# Mutating a minibinder against a bacterial IrrE N-terminal-like domain-containing protein

The target sequence: MRMMLPPLKERRQADRCLTAFFRSYKPSDFKKAISSLCRFYHLKMPKVEWFEYIDWGKTAGKTYENGQIYLVHPENWKRGRKYNSERRWINTVYHELGHYIFWADAESKADNFAFRMVRGLNNHQ

The 94-residue starting binder: GIRAQIAQLEALLAALEKRAAALSAKMEYYYKQIEKIEKAGKGDDDDDDGDDDDLEKMYQLVIKANAVFQRKIPVASRIAIVEKMLKILRKMLQ

Folding the sequences together gives this model.
Amino acid sequence: MRMMLPPLKERRQADRCLTAFFRSYKPSDFKKAISSLCRFYHLKMPKVEWFEYIDWGKTAGKTYENGQIYLVHPENWKRGRKYNSERRWINTVYHELGHYIFWADAESKADNFAFRMVRGLNNHQ
Amino acid sequence: GIRAQIAQLEALLAALEKRAAALSAKMEYYYKQIEKIEKAGKGDDDDDDGDDDDLEKMYQLVIKANAVFQRKIPVASRIAIVEKMLKILRKMLQ
């Protein structure tokens, strides 16, 4: 689905803030990233709960029907499986936001949102 | 008594579930309209510029669905609370 995205500058800022949060664990960096993205879609910041692992380490996140998002904390994500990269974690955050923003049950919409959030960032190095 | 409290909470739960379902149906209505816009454009090529009006229409529909979703969140939270209370009260009966 082709959907209007936040301006490229805002997408770059969100990605930088998530990177900073992943590396330094400052809650304000996470809040900045998520709140700016949610504001574009006229949503309040979702309730986020932090876990050591989800689904036996198979995923970094889940979004529930009541708008709650479960995420694996970056500290725990790094200690998990060998392929638990920073980029995978950030992309999972975008995927879960896709569920929150486009709450129509569509994994394809969440995947597309995550892909498009990241794809545009590489075009203007 | 406990049985009367359970009956009251069961009636409340049914009303909350009905409201949540109505809000979900409103959200689904907007997403069906988005799907119609996508299907009407699917026979055309991948033209980013030609779809600016469609992108704006779909964006406004997402905003409308999200307003409904924000109203659903507290209803879903109340459902979870009532379900927890019922579990406790039912255990007290046996």

The site takes in the target's N-terminal loop (Met1 to Met4) and its stretches from Phe40 to Lys44, Glu65 to Gly67 and His99 to Trp103. The binder meets it with two helices, chiefly the second. All structures and binding effects here are computed, not measured, and may be mistaken. Each mutant is built from and compared with the best design so far, called the working design.

## 1. What do aspartate in place of Tyr31 and serine in place of Glu38 do?

Computed binding goes down. In the first helix, Tyr31 lies against the target's Phe102 and Trp103 and hydrogen-bonds to the Trp103 backbone; aspartate trades this for a salt bridge with target Lys109. Ser38 gives up target Met1 and only grazes Arg2, while binder Leu55 and Met58 lose target Met3. The salt bridge apparently cannot repay the lost packing.

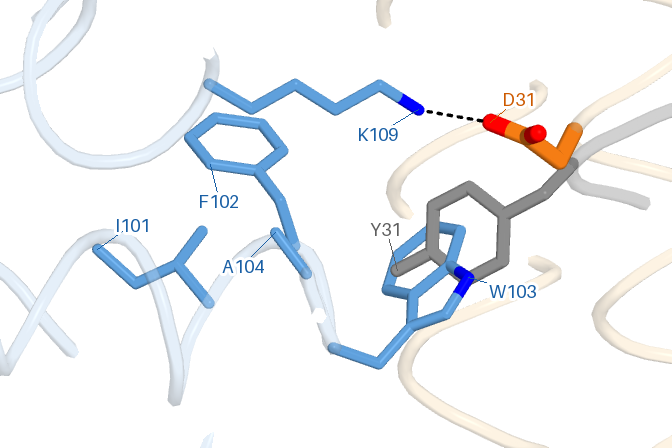
Aspartate in place of Tyr31 near target Phe102, Trp103 and Lys109, with the old side chain gray, the new one orange and target residues blue. Each close-up shows one of several predicted models, with close polar atoms joined by dashes; the discussion ignores those that don't recur across predictions.

## 2. How does phenylalanine in place of the binder's Asn66 fare?

It ranks far lower, with no reliable placement on the target. Midway along the second helix, Asn66 hydrogen-bonds to the backbone of target Tyr41 and touches Leu43. A phenyl ring cannot make that bond and probably needs more room.

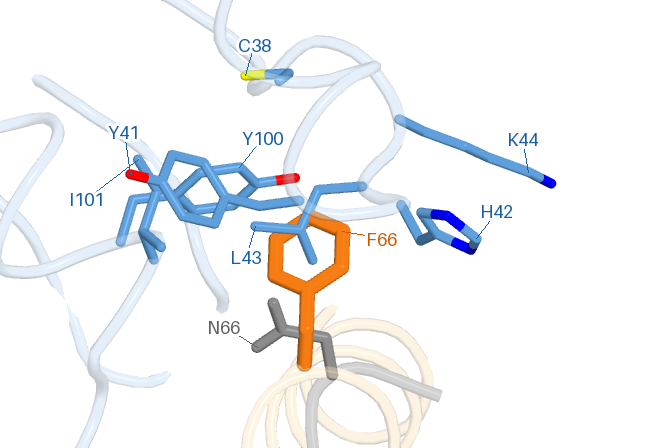
Phenylalanine in place of binder Asn66, overlaid on the earlier pose beside target Tyr41 and Leu43.

## 3. What about tryptophan in place of Met27 and tyrosine in place of Ala76?

The pair is expected to reduce affinity. The larger residues keep the same target partners, Trp103 for position 27 and Asn66 for position 76, while binder Tyr31 stops packing on Trp103. The added bulk may displace a useful contact.

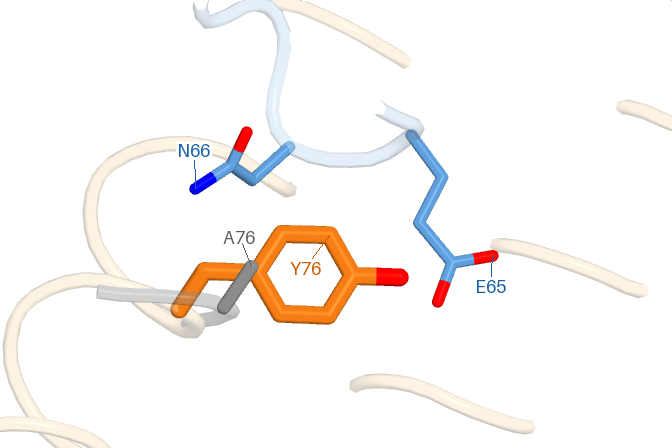
Tyrosine in place of Ala76, near target Glu65 and Asn66.

## 4. What follows from leucine in place of Tyr31 and lysine in place of Glu38?

This mutant is much less likely to bind, by the model, and its position is uncertain. Leucine cannot reproduce tyrosine's hydrogen bond to target Trp103, and lysine reverses the charge beside target Met1. Either could be responsible.

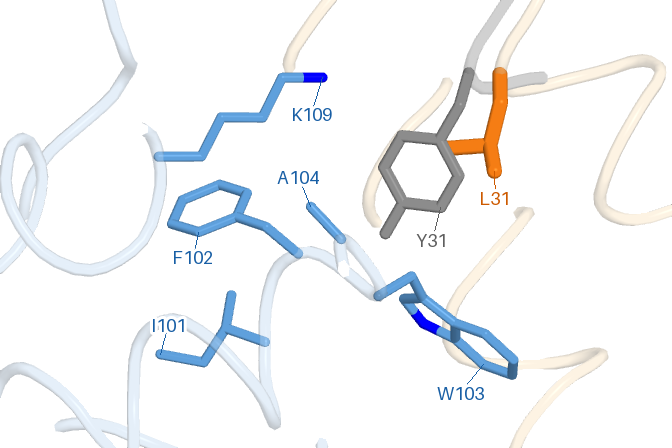
Leucine in place of Tyr31, with target Phe102 and Trp103.

## 5. What happens with valine in place of Met58 and phenylalanine in place of Val62?

Computed binding falls sharply, and no dependable complex emerges. Both original residues touch target Met3, and Val62 also meets Phe102. Shortening one while greatly enlarging its neighbor a helical turn away may spoil this hydrophobic fit.

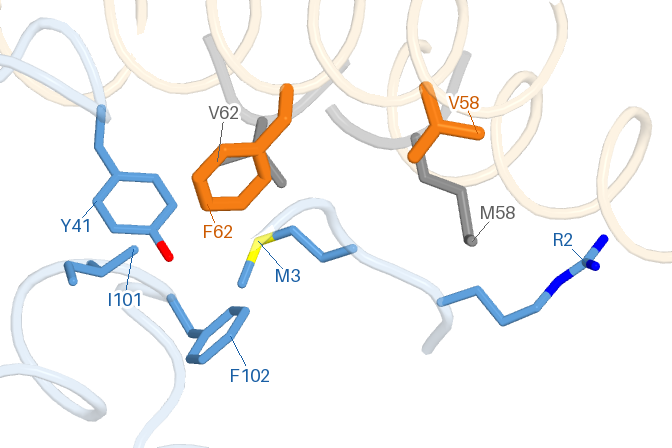
Valine in place of Met58 and phenylalanine in place of Val62, near target Met3 and Phe102.

## 6. And isoleucine in place of Met58 with leucine in place of Val62?

This pair also ranks far lower, with no trustworthy binding geometry. Like valine, isoleucine branches close to the backbone and may lack methionine's flexible reach toward target Met3, though neither mutant isolates position 58.

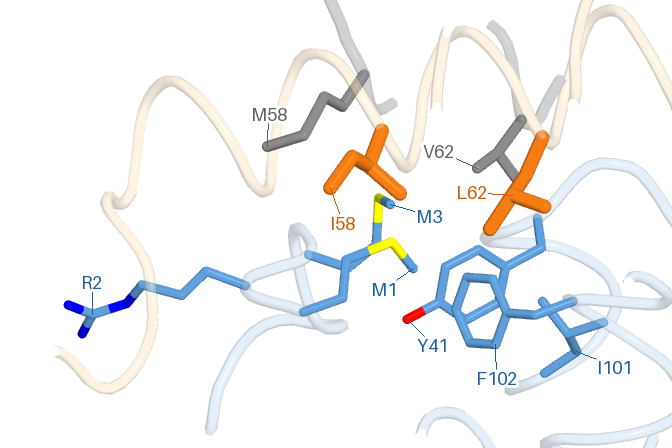
Isoleucine in place of Met58 and leucine in place of Val62, overlaid on the earlier pose near target Met3 and Phe102.

## 7. What does glutamine in place of Asp46 do?

Computed binding is essentially unchanged, so Asp46 stays. It sits in the loop between the binder's helices, where neither side chain touches the target consistently.

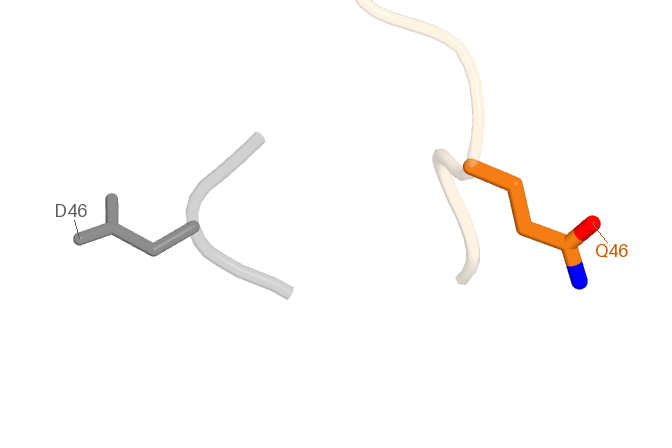
Glutamine in place of Asp46, with the old binder overlaid on the new pose and no target residue close enough to draw.

## 8. How do leucine in place of Val62 and lysine in place of Phe69 fare?

They are expected to enhance affinity, and both enter the working design. Leu62 keeps target Met3 and Phe102 and also reaches Tyr41. Phe69 rests on target Tyr100 and Trp103; lysine retains Tyr100 and hydrogen-bonds to its backbone. Binder Met27 loses Trp103. The credit cannot be divided, but Leu62 is tolerable here, which casts suspicion on Ile58 in mutant 6.

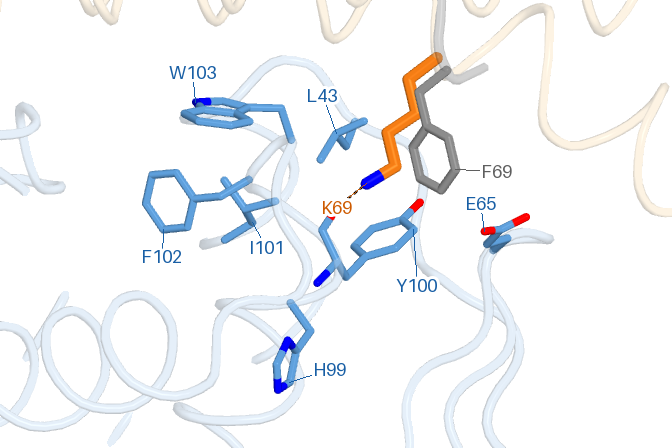
Lysine in place of Phe69, beside target Tyr100 and Trp103.

## 9. What about isoleucine in place of Glu38 and valine in place of Ile73?

The combination is computed to be strongly unfavorable, leaving the docking unresolved. Glu38 touches target Met1, and Ile73 covers target Asn66 and Gly67. Losing the charge at one end of the interface or shortening the side chain at the other might explain it.

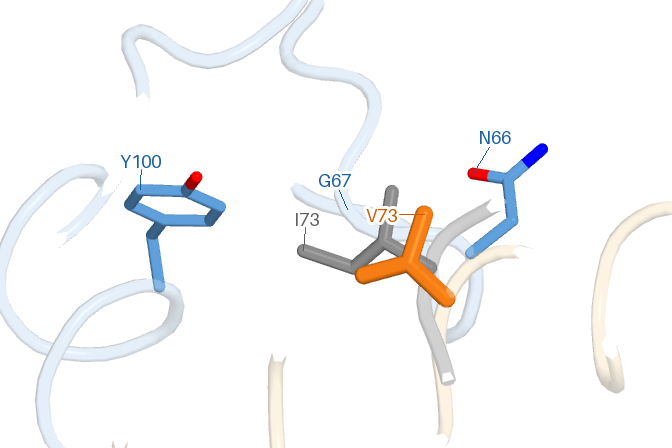
Valine in place of Ile73, near target Asn66, Gly67 and Tyr100.

## 10. What comes of lysine in place of Tyr31?

It ranks about level, and Tyr31 stays. In this working design the tyrosine packs only on target Trp103. Lysine does the same, presumably through its hydrocarbon stem, and binder Ile34 joins in.

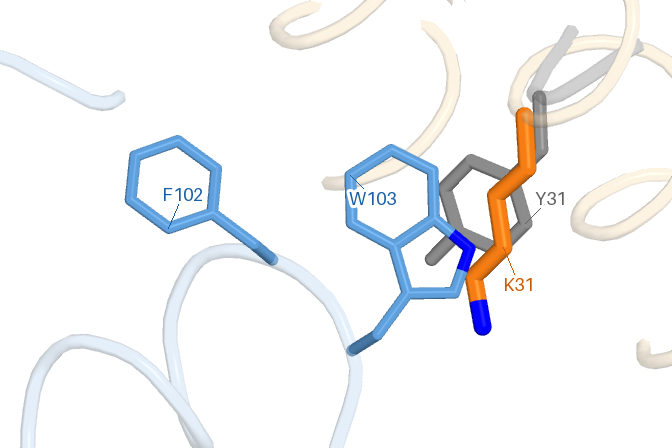
Lysine in place of Tyr31, next to target Phe102 and Trp103.

## 11. What do serine in place of Tyr59 and alanine in place of Ile73 do?

Computed binding drops steeply, and the model cannot settle on an arrangement. Tyr59 rests on target Met4 and Phe40 and hydrogen-bonds to the Phe40 backbone. Serine is probably too short for either job, while alanine removes most of the side chain facing target Asn66 and Gly67.

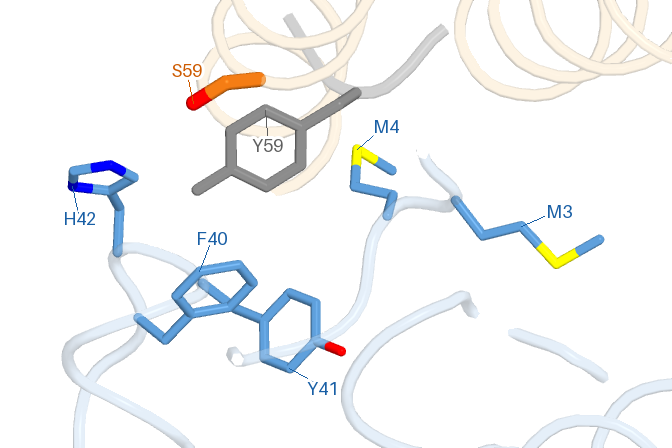
Serine in place of Tyr59, near target Met4 and Phe40.

## 12. How do phenylalanine in place of Glu38 and valine in place of the binder's Asn66 fare?

The mutant is far less likely to bind, by the model, which offers no credible complex. Valine cannot make asparagine's bond to the target Tyr41 backbone, echoing mutant 2, although the new ring near target Met1 may also contribute.

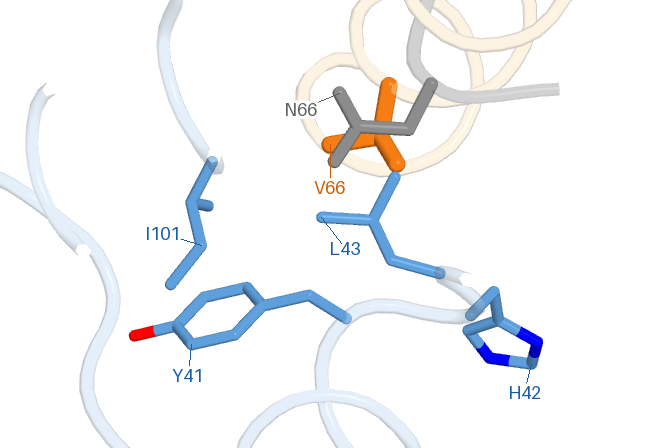
Valine in place of binder Asn66, beside target Tyr41 and Leu43.

## 13. What happens with phenylalanine in place of Gln70?

It is expected to reduce affinity greatly, and its placement is unreliable. Gln70 lies along target Leu43 and Lys44 and hydrogen-bonds to the Lys44 backbone. That stretch seems to need a polar partner, which a phenyl ring cannot be.

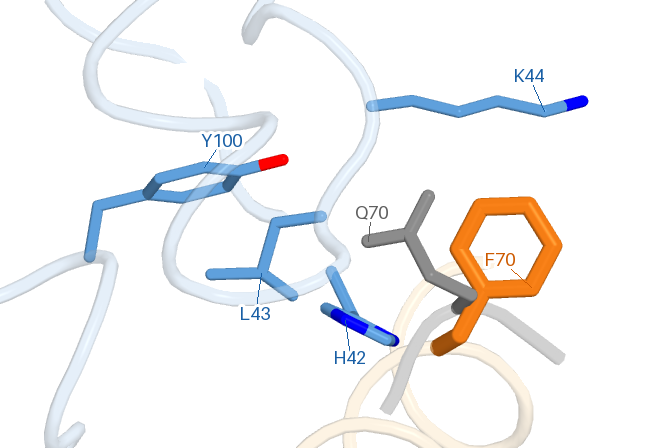
Phenylalanine in place of Gln70, near target Leu43 and Lys44.

## 14. What about arginine in place of Tyr31?

The computed effect is roughly neutral, so tyrosine remains. Arginine leaves target Trp103 and brings its positive charge near target Lys109. Binder Met27 regains Trp103, perhaps compensating.

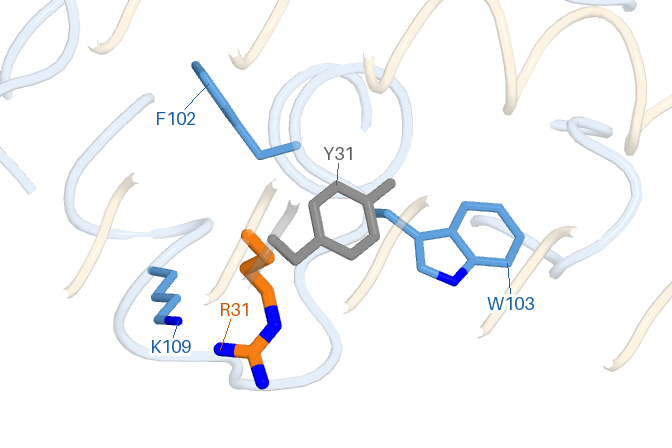
Arginine in place of Tyr31, with target Trp103 and Lys109.

## 15. What follows from phenylalanine in place of Tyr59 and isoleucine in place of the binder's Asn66?

This mutant ranks far lower and has no well-defined position on the target. Both mutations remove polar groups, ruling out side-chain hydrogen bonds to the backbone of target Phe40 and Tyr41. That is a plausible cause, though their shares are unknown.

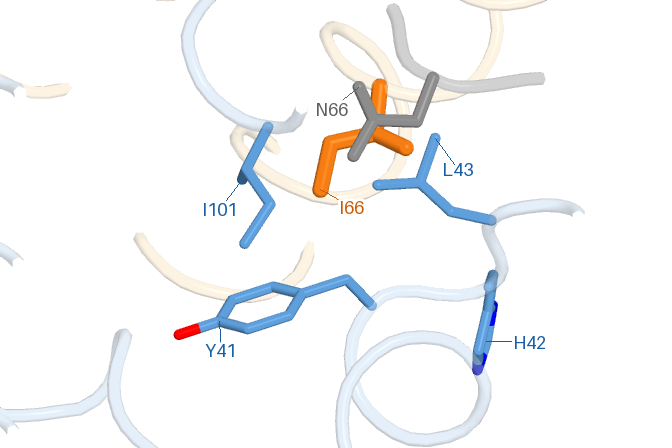
Isoleucine in place of binder Asn66, near target Tyr41 and Leu43.

## 16. What does tryptophan in place of Tyr59 do?

Computed binding goes down. Tryptophan keeps target Met4 and Phe40 and adds Tyr41, but the bond to the Phe40 backbone disappears and binder Ile63 loses Tyr41. A larger ring seems a poor exchange for tyrosine's well-placed hydroxyl.

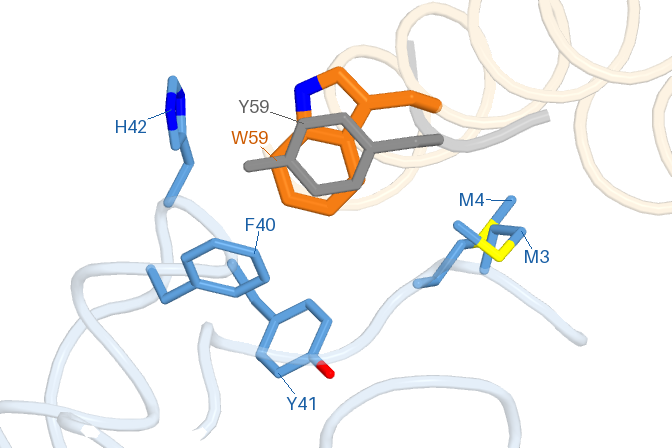
Tryptophan in place of Tyr59, among target Met4, Phe40 and Tyr41.

## 17. How does glutamine in place of Leu55 fare?

It is computed to be favorable and joins the working design. Early in the second helix, leucine touches target Met3 and Met4; glutamine instead lies against Arg2 and hydrogen-bonds to its backbone, which may steady the target's N-terminal loop. Farther along, binder Lys72 gains a salt bridge with target Glu65.

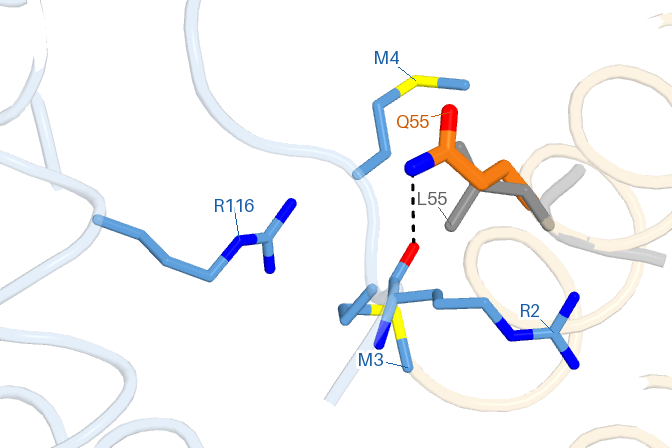
Glutamine in place of Leu55, beside target Arg2, Met3 and Met4.

## 18. What about tyrosine in place of Asp51 and histidine in place of Lys72?

The ranking hardly moves, and neither is kept. Tyr51 reaches target Met4, whereas aspartate has no lasting contact. His72 still touches target Glu65 but gives up the salt bridge. The effects may cancel, or both may be small.

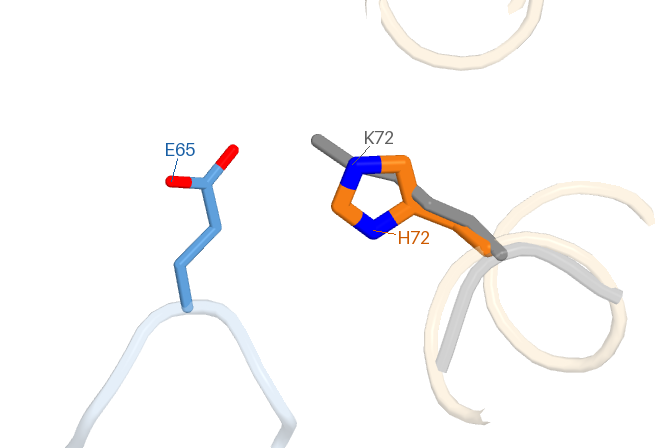
Histidine in place of Lys72, next to target Glu65.

## 19. What do asparagine in place of Gln70 and leucine in place of Ala76 do?

This mutant is more likely to bind, by the model, and both mutations are kept. The shorter amide preserves the contacts with target Leu43 and Lys44, including the backbone bond, and adds a bond to the His42 backbone. Leu76 spreads from target Asn66 onto Glu65. Binder Lys69 gains packing on target Tyr100 but loses a bond to the Ile101 backbone. Either mutation could supply the gain.

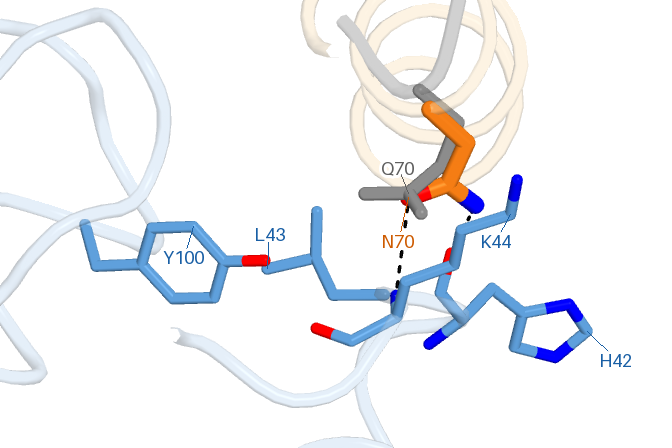
Asparagine in place of Gln70, alongside target His42, Leu43 and Lys44.

## What does this target want from a binder?

The best design is mutant 19, carrying Gln55, Leu62, Lys69, Asn70 and Leu76. It ranks far above the start, with a confidently predicted interface.

Its sequence: GIRAQIAQLEALLAALEKRAAALSAKMEYYYKQIEKIEKAGKGDDDDDDGDDDDQEKMYQLLIKANAVKNRKIPVLSRIAIVEKMLKILRKMLQ

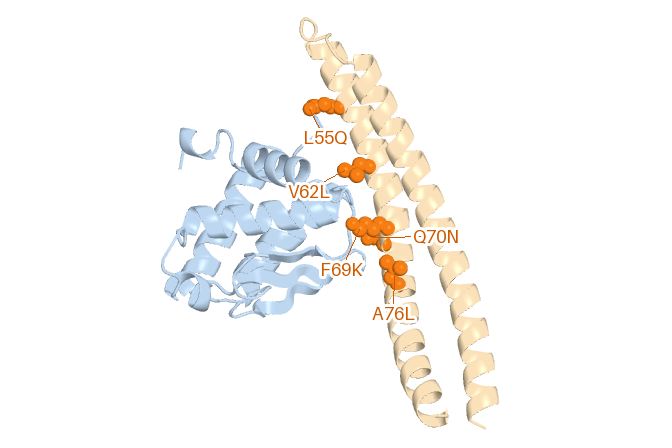
The final complex, with the target pale blue, the binder pale orange and side chains that differ from the start as orange spheres.

Above all, the predictions favor polar side chains along the second helix that bond to the target's backbone: Gln55 to Arg2, Tyr59 to Phe40, Asn66 to Tyr41, Lys69 to Tyr100, and Asn70 to His42 and Lys44.

Around these they favor moderately sized hydrophobic residues: binder Met58 and Leu62 on target Met3, Ile63 on Tyr41 and His42, and Ile73 and Leu76 around target Asn66. Binder position 31, by target Trp103, is more forgiving, with tyrosine, lysine and arginine ranking alike.

The predictions argue against hydrophobic replacements at binder positions 66 and 70, and against tryptophan at 59. Every mutant that alters Glu38, Met58 or Ile73 also ranks lower, but each carries a second mutation, so the case for keeping those residues is less certain.